# Mutating a nanobody against a YCII-related protein

The target is a YCII-related domain-containing protein from Candidatus Bathyarchaeota archaeon.

Target sequence: MKFDEFTVSFLLARPDAPKLREAEGNRLQDAHLRYLSKLHDEGNLLAPGPVIGPRTHPLRGFCIFRVPPDEAKKLMEDDPMFKAGRHIHEHHPWMVPTGVISFPKSHLPVSTSEVSD

Starting nanobody, numbered sequentially: QVQLVESGGGSVQAGGSLRLSCAASGYTSSIFAMAWFRQAPGKGDERVAVIYRRSGGTNYADSVKGRFTISQDNAKNTVYLQMNSLKPEDTALYYCASLLKADLFGSDMNWGQGTQVTVSS

Backbone model:
């Protein structure tokens, strides 16, 4: 049986994340969305997504990357949200039987204004 | 950002009913889903119910199916949890959560502080 190779990346809340003013938080979120959209357009980021989880667990979302874990780590270190100290990331190889999943390209939002409508 | 305020908790005898409310304010137009969680003493948090804002689709924990109903009033930016046939095992702090469409990597989720539900035998 053949397997496709991806990276799964978990985005975890930092316990020491700085509190931000509303306007700075919104600006940071806009920059974050633009960065993810760029990674998706380049074919590096296949699928991002938030997770609905309990407040006692740090998991906030995960991503599927085309590239190996070390490259995914380098890409995500340039994420404005990471650089602002909001997240911890974990990157792991993820093996899926060939043909079980596909990742068509799509439009990702580039601002909080785009998703607020 | 979104702020969430729960209400409607209290004490009730087994077999009784309560209706919880979670009012959302702020940038509520970007909400993708709302959920209720509960935290009981000595147990981990449990996701009780989820409602997806646009489709109205719902999902329930097995422990509450048939007894609890999540619903929404989008004009008031409020979700409700109707809790019927309450059991002592339902005693917990109930809190709501919102997931925004903009939170593609799980930015800070919004949770309320919770409302206590106590069910006596």
């Amino acid at each position: 049986m053949k397997f496709d190779e991806f990276t799964v990346s978990f985005l975890l809340a930092r316990p020491d994340a700085p509190k931000l003013r509303e306007a700075e938080g919104n600006r940071l979120q806009d920059a974050h969305l633009r960065y993810l959209s760029k990674l998706h357009d380049e074919g590096n980021l296949l699928a991002p997504g938030p997770v609905i989880g309990p407040r006692t667990h740090p998991l906030r979302g995960f991503c599927i990357f085309r590239v190996p874990p070390d490259e995914a780590k380098k890409l995500m270190e340039d994420d404005p949200m990471f650089k602002a100290g909001r997240h911890i990331h974990e990157h792991h190889p993820w093996m899926v039987p060939t043909g079980v999943i596909s990742f068509p390209k799509s439009h990702l939002p580039v601002s909080t204004s785009e998703v607020s409508d | 950002q979104v702020q969430l305020v729960e209400s409607g908790g209290g004490s009730v005898q087994a077999g009784g009913s309560l209706r919880l409310s979670c009012a959302a304010s702020g940038y509520t137009s970007s909400i993708f889903a709302m959920a209720w969680f509960r935290q009981a003493p000595g147990k981990g948090d449990e996701r009780v119910a989820v409602i997806y804002r646009r489709s109205g689709g719902t999902n329930y924990a097995d422990s509450v199916k048939g007894r609890f109903t999540i619903s929404q009033d989008n004009a008031k930016n409020t979700v409700y949890l109707q809790m019927n046939s309450l059991k002592p095992e339902d005693t917990a702090l109930y809190y709501c959560a919102s997931l925004l469409k903009a939170d593609l990597f799980g930015s800070d989720m919004n949770w309320g502080q919770g409302t206590q539900v106590t069910v006596s035998s």

Every structure and binding outcome here is computed, not measured.

## Step 1: Leu32, Tyr105, Ser106

With phenylalanine 32 to leucine, phenylalanine 105 to tyrosine and glycine 106 to serine, predicted engagement strengthens, making this the parent for further mutations. A credible pose appears where there was none. In CDR3, Tyr105 lies against target His32, Leu33, Leu36 and Pro48 and hydrogen-bonds to target Ser37, while Ser106 bonds to target His32. Leu32, in CDR1, makes no lasting contact.

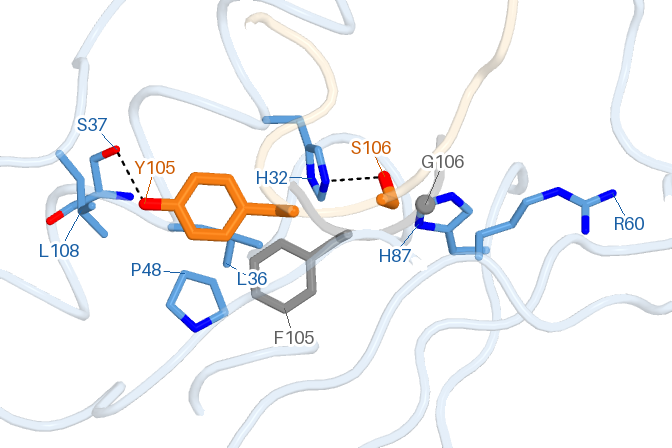
Phenylalanine 105 to tyrosine and glycine 106 to serine near target His32, Leu36 and Ser37, with old side chains gray, new ones orange and target residues blue. Throughout, dashed lines are the polar contacts of just the one model drawn; the text follows the consensus of the predictions, so the two can differ.

## Step 2: Phe33, Met106

Compared with the parent, alanine 33 to phenylalanine plus serine 106 to methionine loses predicted affinity. Phe33 reaches target Ile52 and Met106 meets target Leu11. However, the serine's hydrogen bond disappears, as does framework Asp45's hold on target Arg55 and Thr56, perhaps outweighing the added packing.

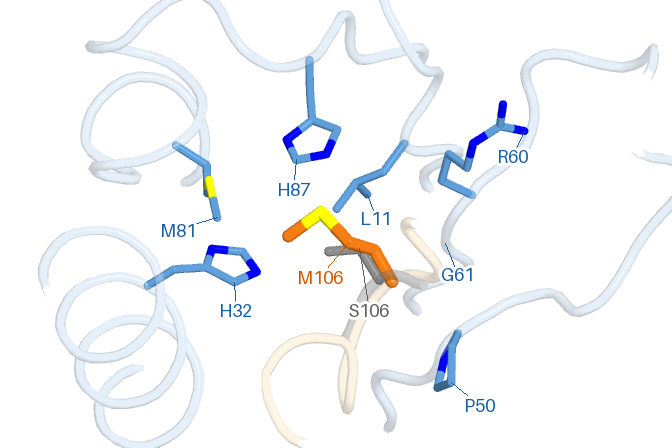
Serine 106 to methionine among target Leu11, His32 and Arg60.

## Step 3: Leu29, Met104, Gly107

Serine 29 to leucine, leucine 104 to methionine and serine 107 to glycine together hurt modelled binding. Met104 trades target Leu33 and Leu108 for Pro50, and Gly107 gives up hydrogen bonds to the backbone of target Val51 and Arg60. Leu29 stays peripheral. No single cause can be separated out.

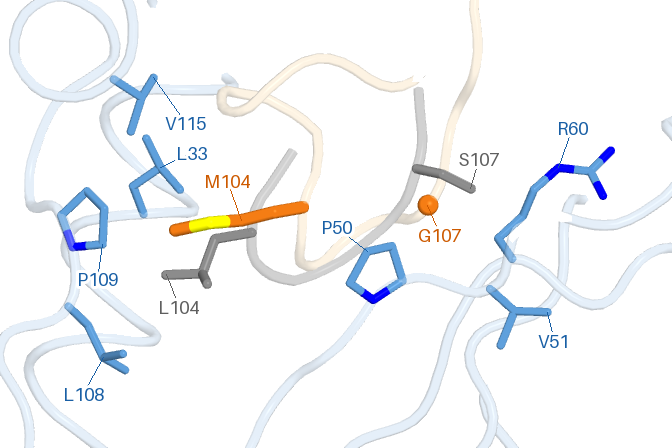
Leucine 104 to methionine and serine 107 to glycine near target Leu33, Pro50 and Arg60.

## Step 4: Pro50, Thr104, Trp105

Against the parent, valine 50 to proline, leucine 104 to threonine and tyrosine 105 to tryptophan sharply lower predicted affinity. No reliable pose remains. All three original residues made hydrophobic contacts, CDR2's Val50 with target Ile52, so reshaping them together may spoil the fit.

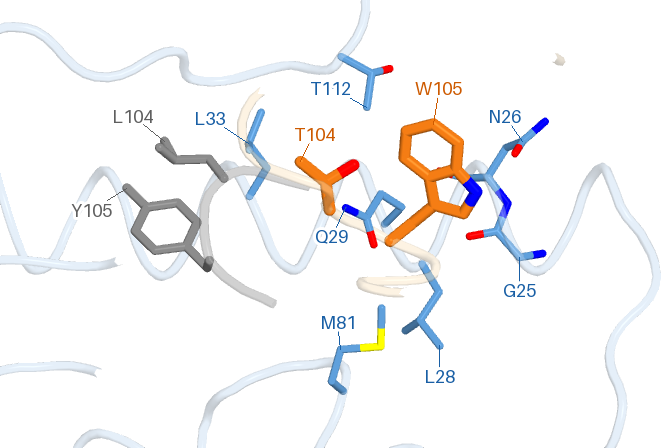
Tyrosine 105 to tryptophan and leucine 104 to threonine, overlaid on the parent's pose near target Gln29 and Leu33.

## Step 5: Phe105, Gly106

With tyrosine 105 to phenylalanine and serine 106 to glycine, predicted engagement collapses, along with the pose. This undoes step 1 except for Leu32, so that leucine is insufficient alone. The hydroxyls that bonded to target Ser37 and His32 are gone, and one or both probably helped seat the loop.

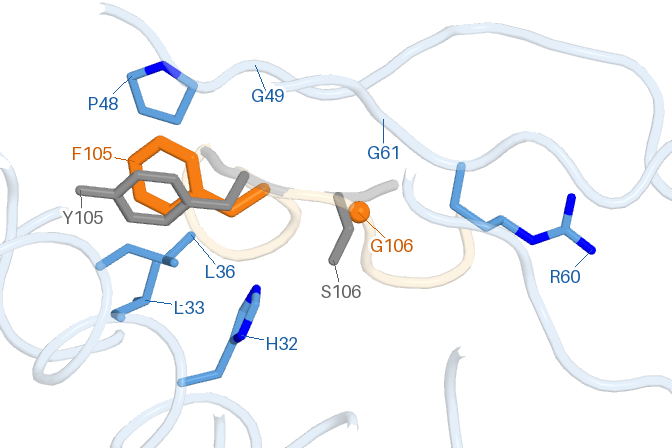
Tyrosine 105 to phenylalanine and serine 106 to glycine near target His32, Leu33 and Leu36.

## Step 6: Arg99, Pro102

Relative to the parent, leucine 99 to arginine with alanine 102 to proline shows a steep loss of predicted affinity, and no dependable pose. Arginine brings charge where leucine lay on target Pro50 and Ile52. Proline constrains a backbone that hydrogen-bonded to target Gln29. Either could be responsible.

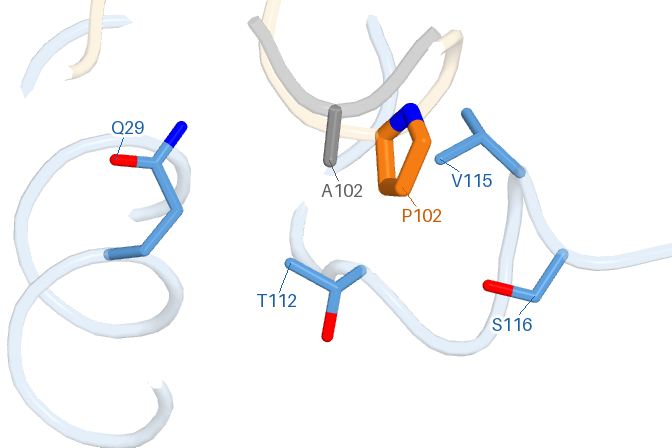
Alanine 102 to proline, overlaid on the parent's pose near target Gln29 and Thr112.

## Step 7: Pro102, Gly107

Alanine 102 to proline with serine 107 to glycine badly hurts modelled binding. Placement is again uncertain. Gly107 kept a pose in step 3, so suspicion falls on proline, which lacks a backbone NH and may disrupt the bond to target Gln29.

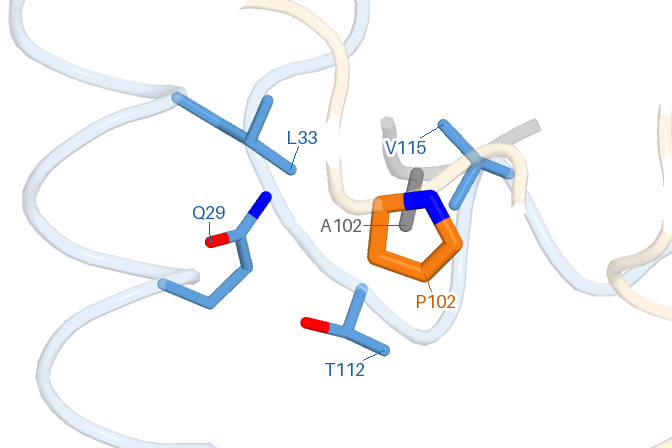
Alanine 102 to proline beside target Gln29, Leu33 and Thr112.

## Step 8: Pro29, Ser99, Asn106

Serine 29 to proline, leucine 99 to serine and serine 106 to asparagine take predicted affinity below the parent's. The smaller Ser99 loses target Pro50, Asn106 loses the bond to target His32, and Pro29 only grazes the surface. New framework contacts apparently cannot compensate.

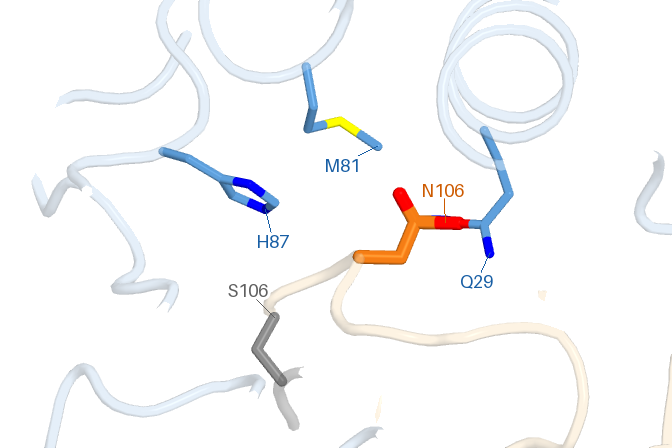
Serine 106 to asparagine near target Met81 and His87, with the parent overlaid on the new pose.

## Step 9: Pro101, Arg102

With lysine 101 to proline and alanine 102 to arginine, predicted engagement intensifies, and this becomes the parent. Pro101 sacrifices a salt bridge to target Asp117 but rests on target Thr112 and Val115. Arg102 keeps the backbone bond to target Gln29 and adds packing there. Proline at this position may usefully stiffen CDR3 while leaving its neighbor free to bond.

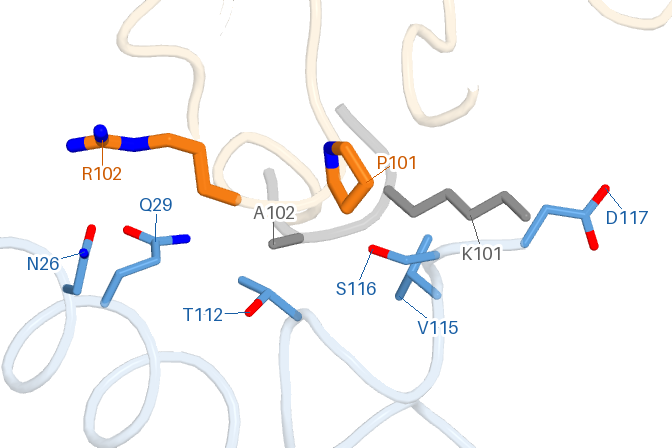
Lysine 101 to proline and alanine 102 to arginine near target Gln29, Thr112 and Val115.

## Step 10: Trp27, Ile107

Compared with the new parent, tyrosine 27 to tryptophan plus serine 107 to isoleucine loses predicted affinity. Neither aromatic residue at 27 contacts the target steadily. Ile107 leaves the backbone of target Val51 and Arg60 for target Ala13, Ala17 and Arg86, suggesting that its bulk displaces the loop.

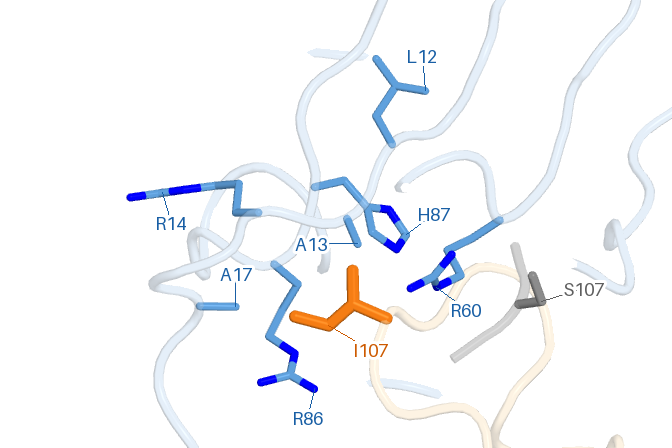
Serine 107 to isoleucine near target Ala13, Ala17 and Arg86, with the parent overlaid on the new pose.

## Step 11: Lys54, Gly107

Arginine 54 to lysine with serine 107 to glycine helps modelled binding, and both are kept. In CDR2, Lys54 bonds to the backbone of target Asp117 instead of Val115. Gly107 makes only glancing contact, while binder Leu32 gains target Val115 and Pro101 bonds to target Gln29. Glycine also appeared in losing variants, so its value may depend on its companions.

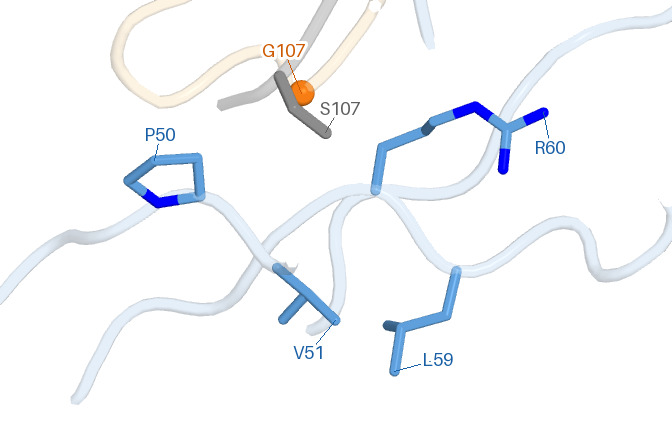
Serine 107 to glycine beside target Pro50, Val51 and Arg60.

## Step 12: Leu50, Ile107

Against this parent, valine 50 to leucine and glycine 107 to isoleucine greatly lower predicted affinity, leaving no trustworthy pose. Both add bulk, the first beside target Ile52 and the second beside target Pro50 and Arg60. Crowding is a plausible cause.

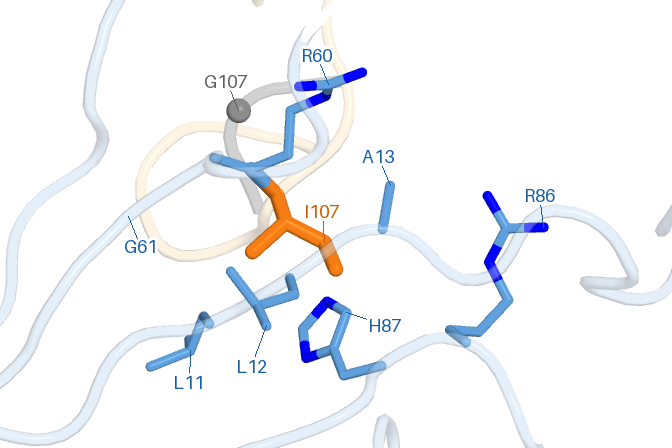
Glycine 107 to isoleucine near target Leu11, Arg60 and Arg86.

## Step 13: Gln30, Thr102, Met107

With serine 30 to glutamine, arginine 102 to threonine and glycine 107 to methionine, predicted engagement falls steeply. The model cannot place this binder reliably. Ser30 had touched target Ser116, and Arg102 only brushed target Gln29. Another large residue at 107 is a suspect, though not an isolated one.

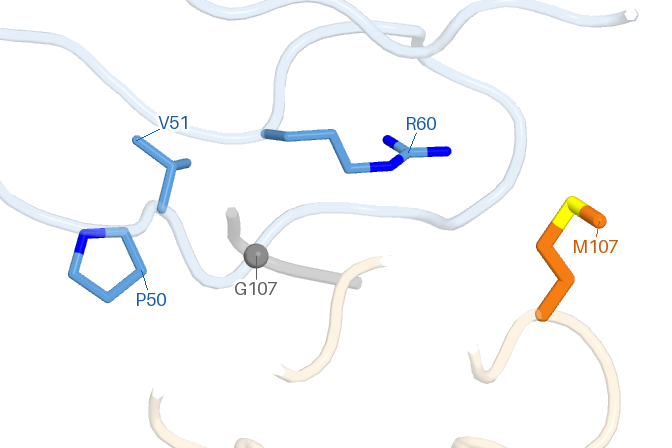
Glycine 107 to methionine, overlaid on the parent's pose near target Pro50, Val51 and Arg60.

## Step 14: Leu101, Trp103, Leu109

Relative to the parent, proline 101 to leucine, aspartate 103 to tryptophan and methionine 109 to leucine show a large loss of predicted affinity. The backbone bond to target Gln29 moves from 101 to Trp103, Leu109 scarcely reaches target Ile52, and Leu104 loses target Val115. CDR3 seems to settle less favorably.

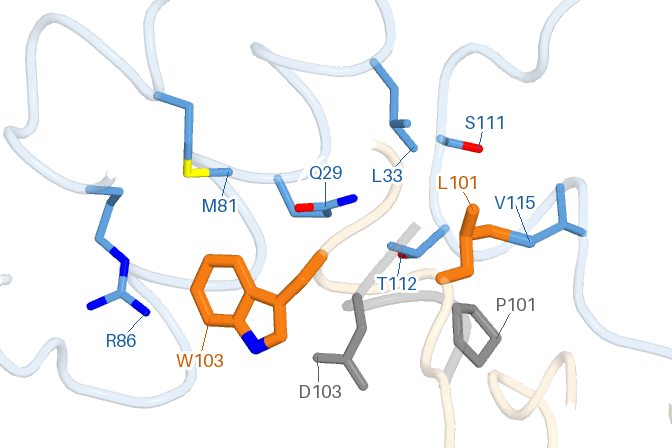
Proline 101 to leucine and aspartate 103 to tryptophan near target Gln29, Met81 and Val115.

## Step 15: Val33, Phe52, Asn103

Alanine 33 to valine, tyrosine 52 to phenylalanine and aspartate 103 to asparagine help modelled binding and are carried forward. Val33 sits against target Ile52, which alanine only skimmed. Phe52 has no stable contact, Asn103 brushes target Gln29, and Arg102 gains target Gly25. Valine's modest extra bulk may suit the spot, but the credit is shared.

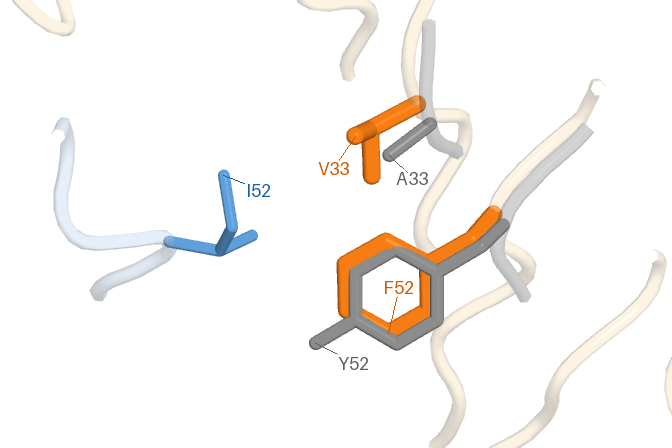
Alanine 33 to valine and tyrosine 52 to phenylalanine around target Ile52.

## Step 16: Arg101, Val104

Proline 101 to arginine and leucine 104 to valine drop predicted affinity far below the new parent's. Arg101 bonds to target Val115's backbone but loses target Gln29. The shorter Val104 no longer spans target Pro50 and Val115, and several CDR1 contacts vanish. Lost rigidity and reach could both contribute.

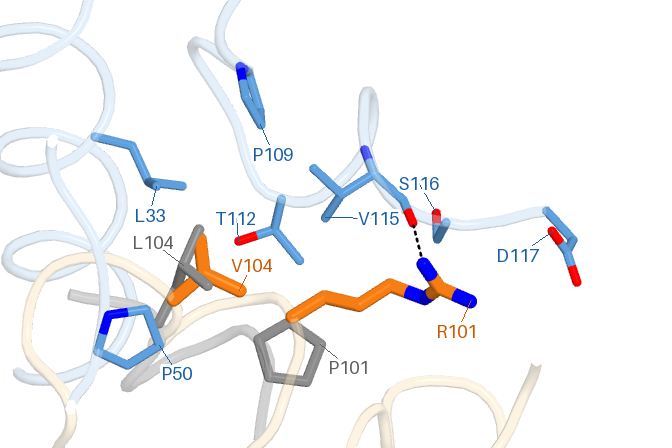
Proline 101 to arginine and leucine 104 to valine near target Pro50 and Val115.

## Step 17: Asp29, Asp107

With serine 29 to aspartate and glycine 107 to aspartate, predicted engagement wanes. Asp29 remains peripheral. Asp107 forms a salt bridge with target Arg86, but binder Asp108 loses its own, so the new charge appears to replace an interaction rather than add one.

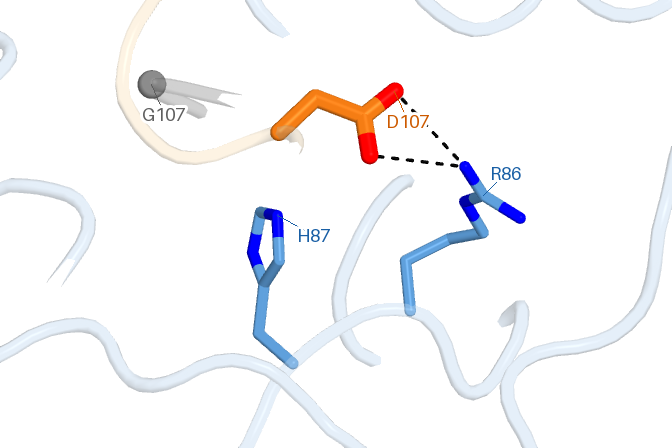
Glycine 107 to aspartate near target Arg86 and His87, with the parent overlaid on the new pose.

## What this target wants

The best design comes from step 15 and combines the mutations of steps 1, 9, 11 and 15. It has a confidently modelled interface and far better predicted binding than the start.

Final sequence: QVQLVESGGGSVQAGGSLRLSCAASGYTSSILVMAWFRQAPGKGDERVAVIFRKSGGTNYADSVKGRFTISQDNAKNTVYLQMNSLKPEDTALYYCASLLPRNLYSGDMNWGQGTQVTVSS

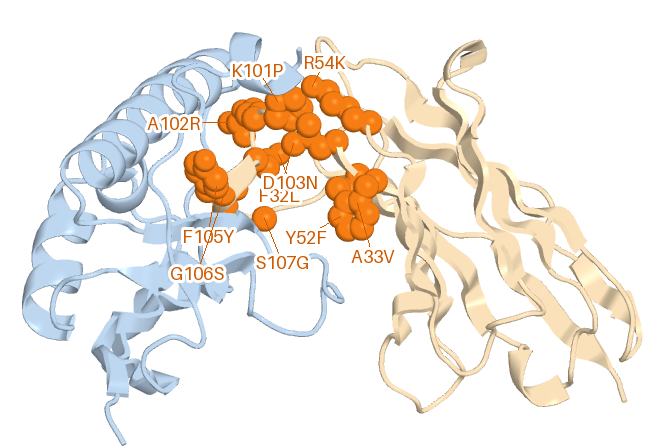
The final complex, with the target pale blue, the binder pale orange and mutated side chains as orange spheres.

The predictions favor an interface led by CDR3. Tyr105 covers target His32, Leu33, Leu36 and Pro48, and does best paired with Ser106. Hydrophobic Leu99 and Leu104 meet target Pro50, while Met109 and CDR1's Val33 meet target Ile52. Rigid Pro101 and its neighbor Arg102 offer backbone bonds to target Gln29, and acidic Asp108 pairs with target Arg60 and Arg86.

Around that core, the binder's polar Ser30 and Lys54 bond to target Ser116's backbone. Framework Phe37, Asp45, Tyr95 and Trp111 line the target loop from Gly53 to Thr56.

The predictions disfavor variants with anything larger than serine at binder position 107, proline at 102, or replacements for Leu99, Pro101, Leu104, Tyr105 and Ser106. Because the mutations came in groups, these preferences remain inferences.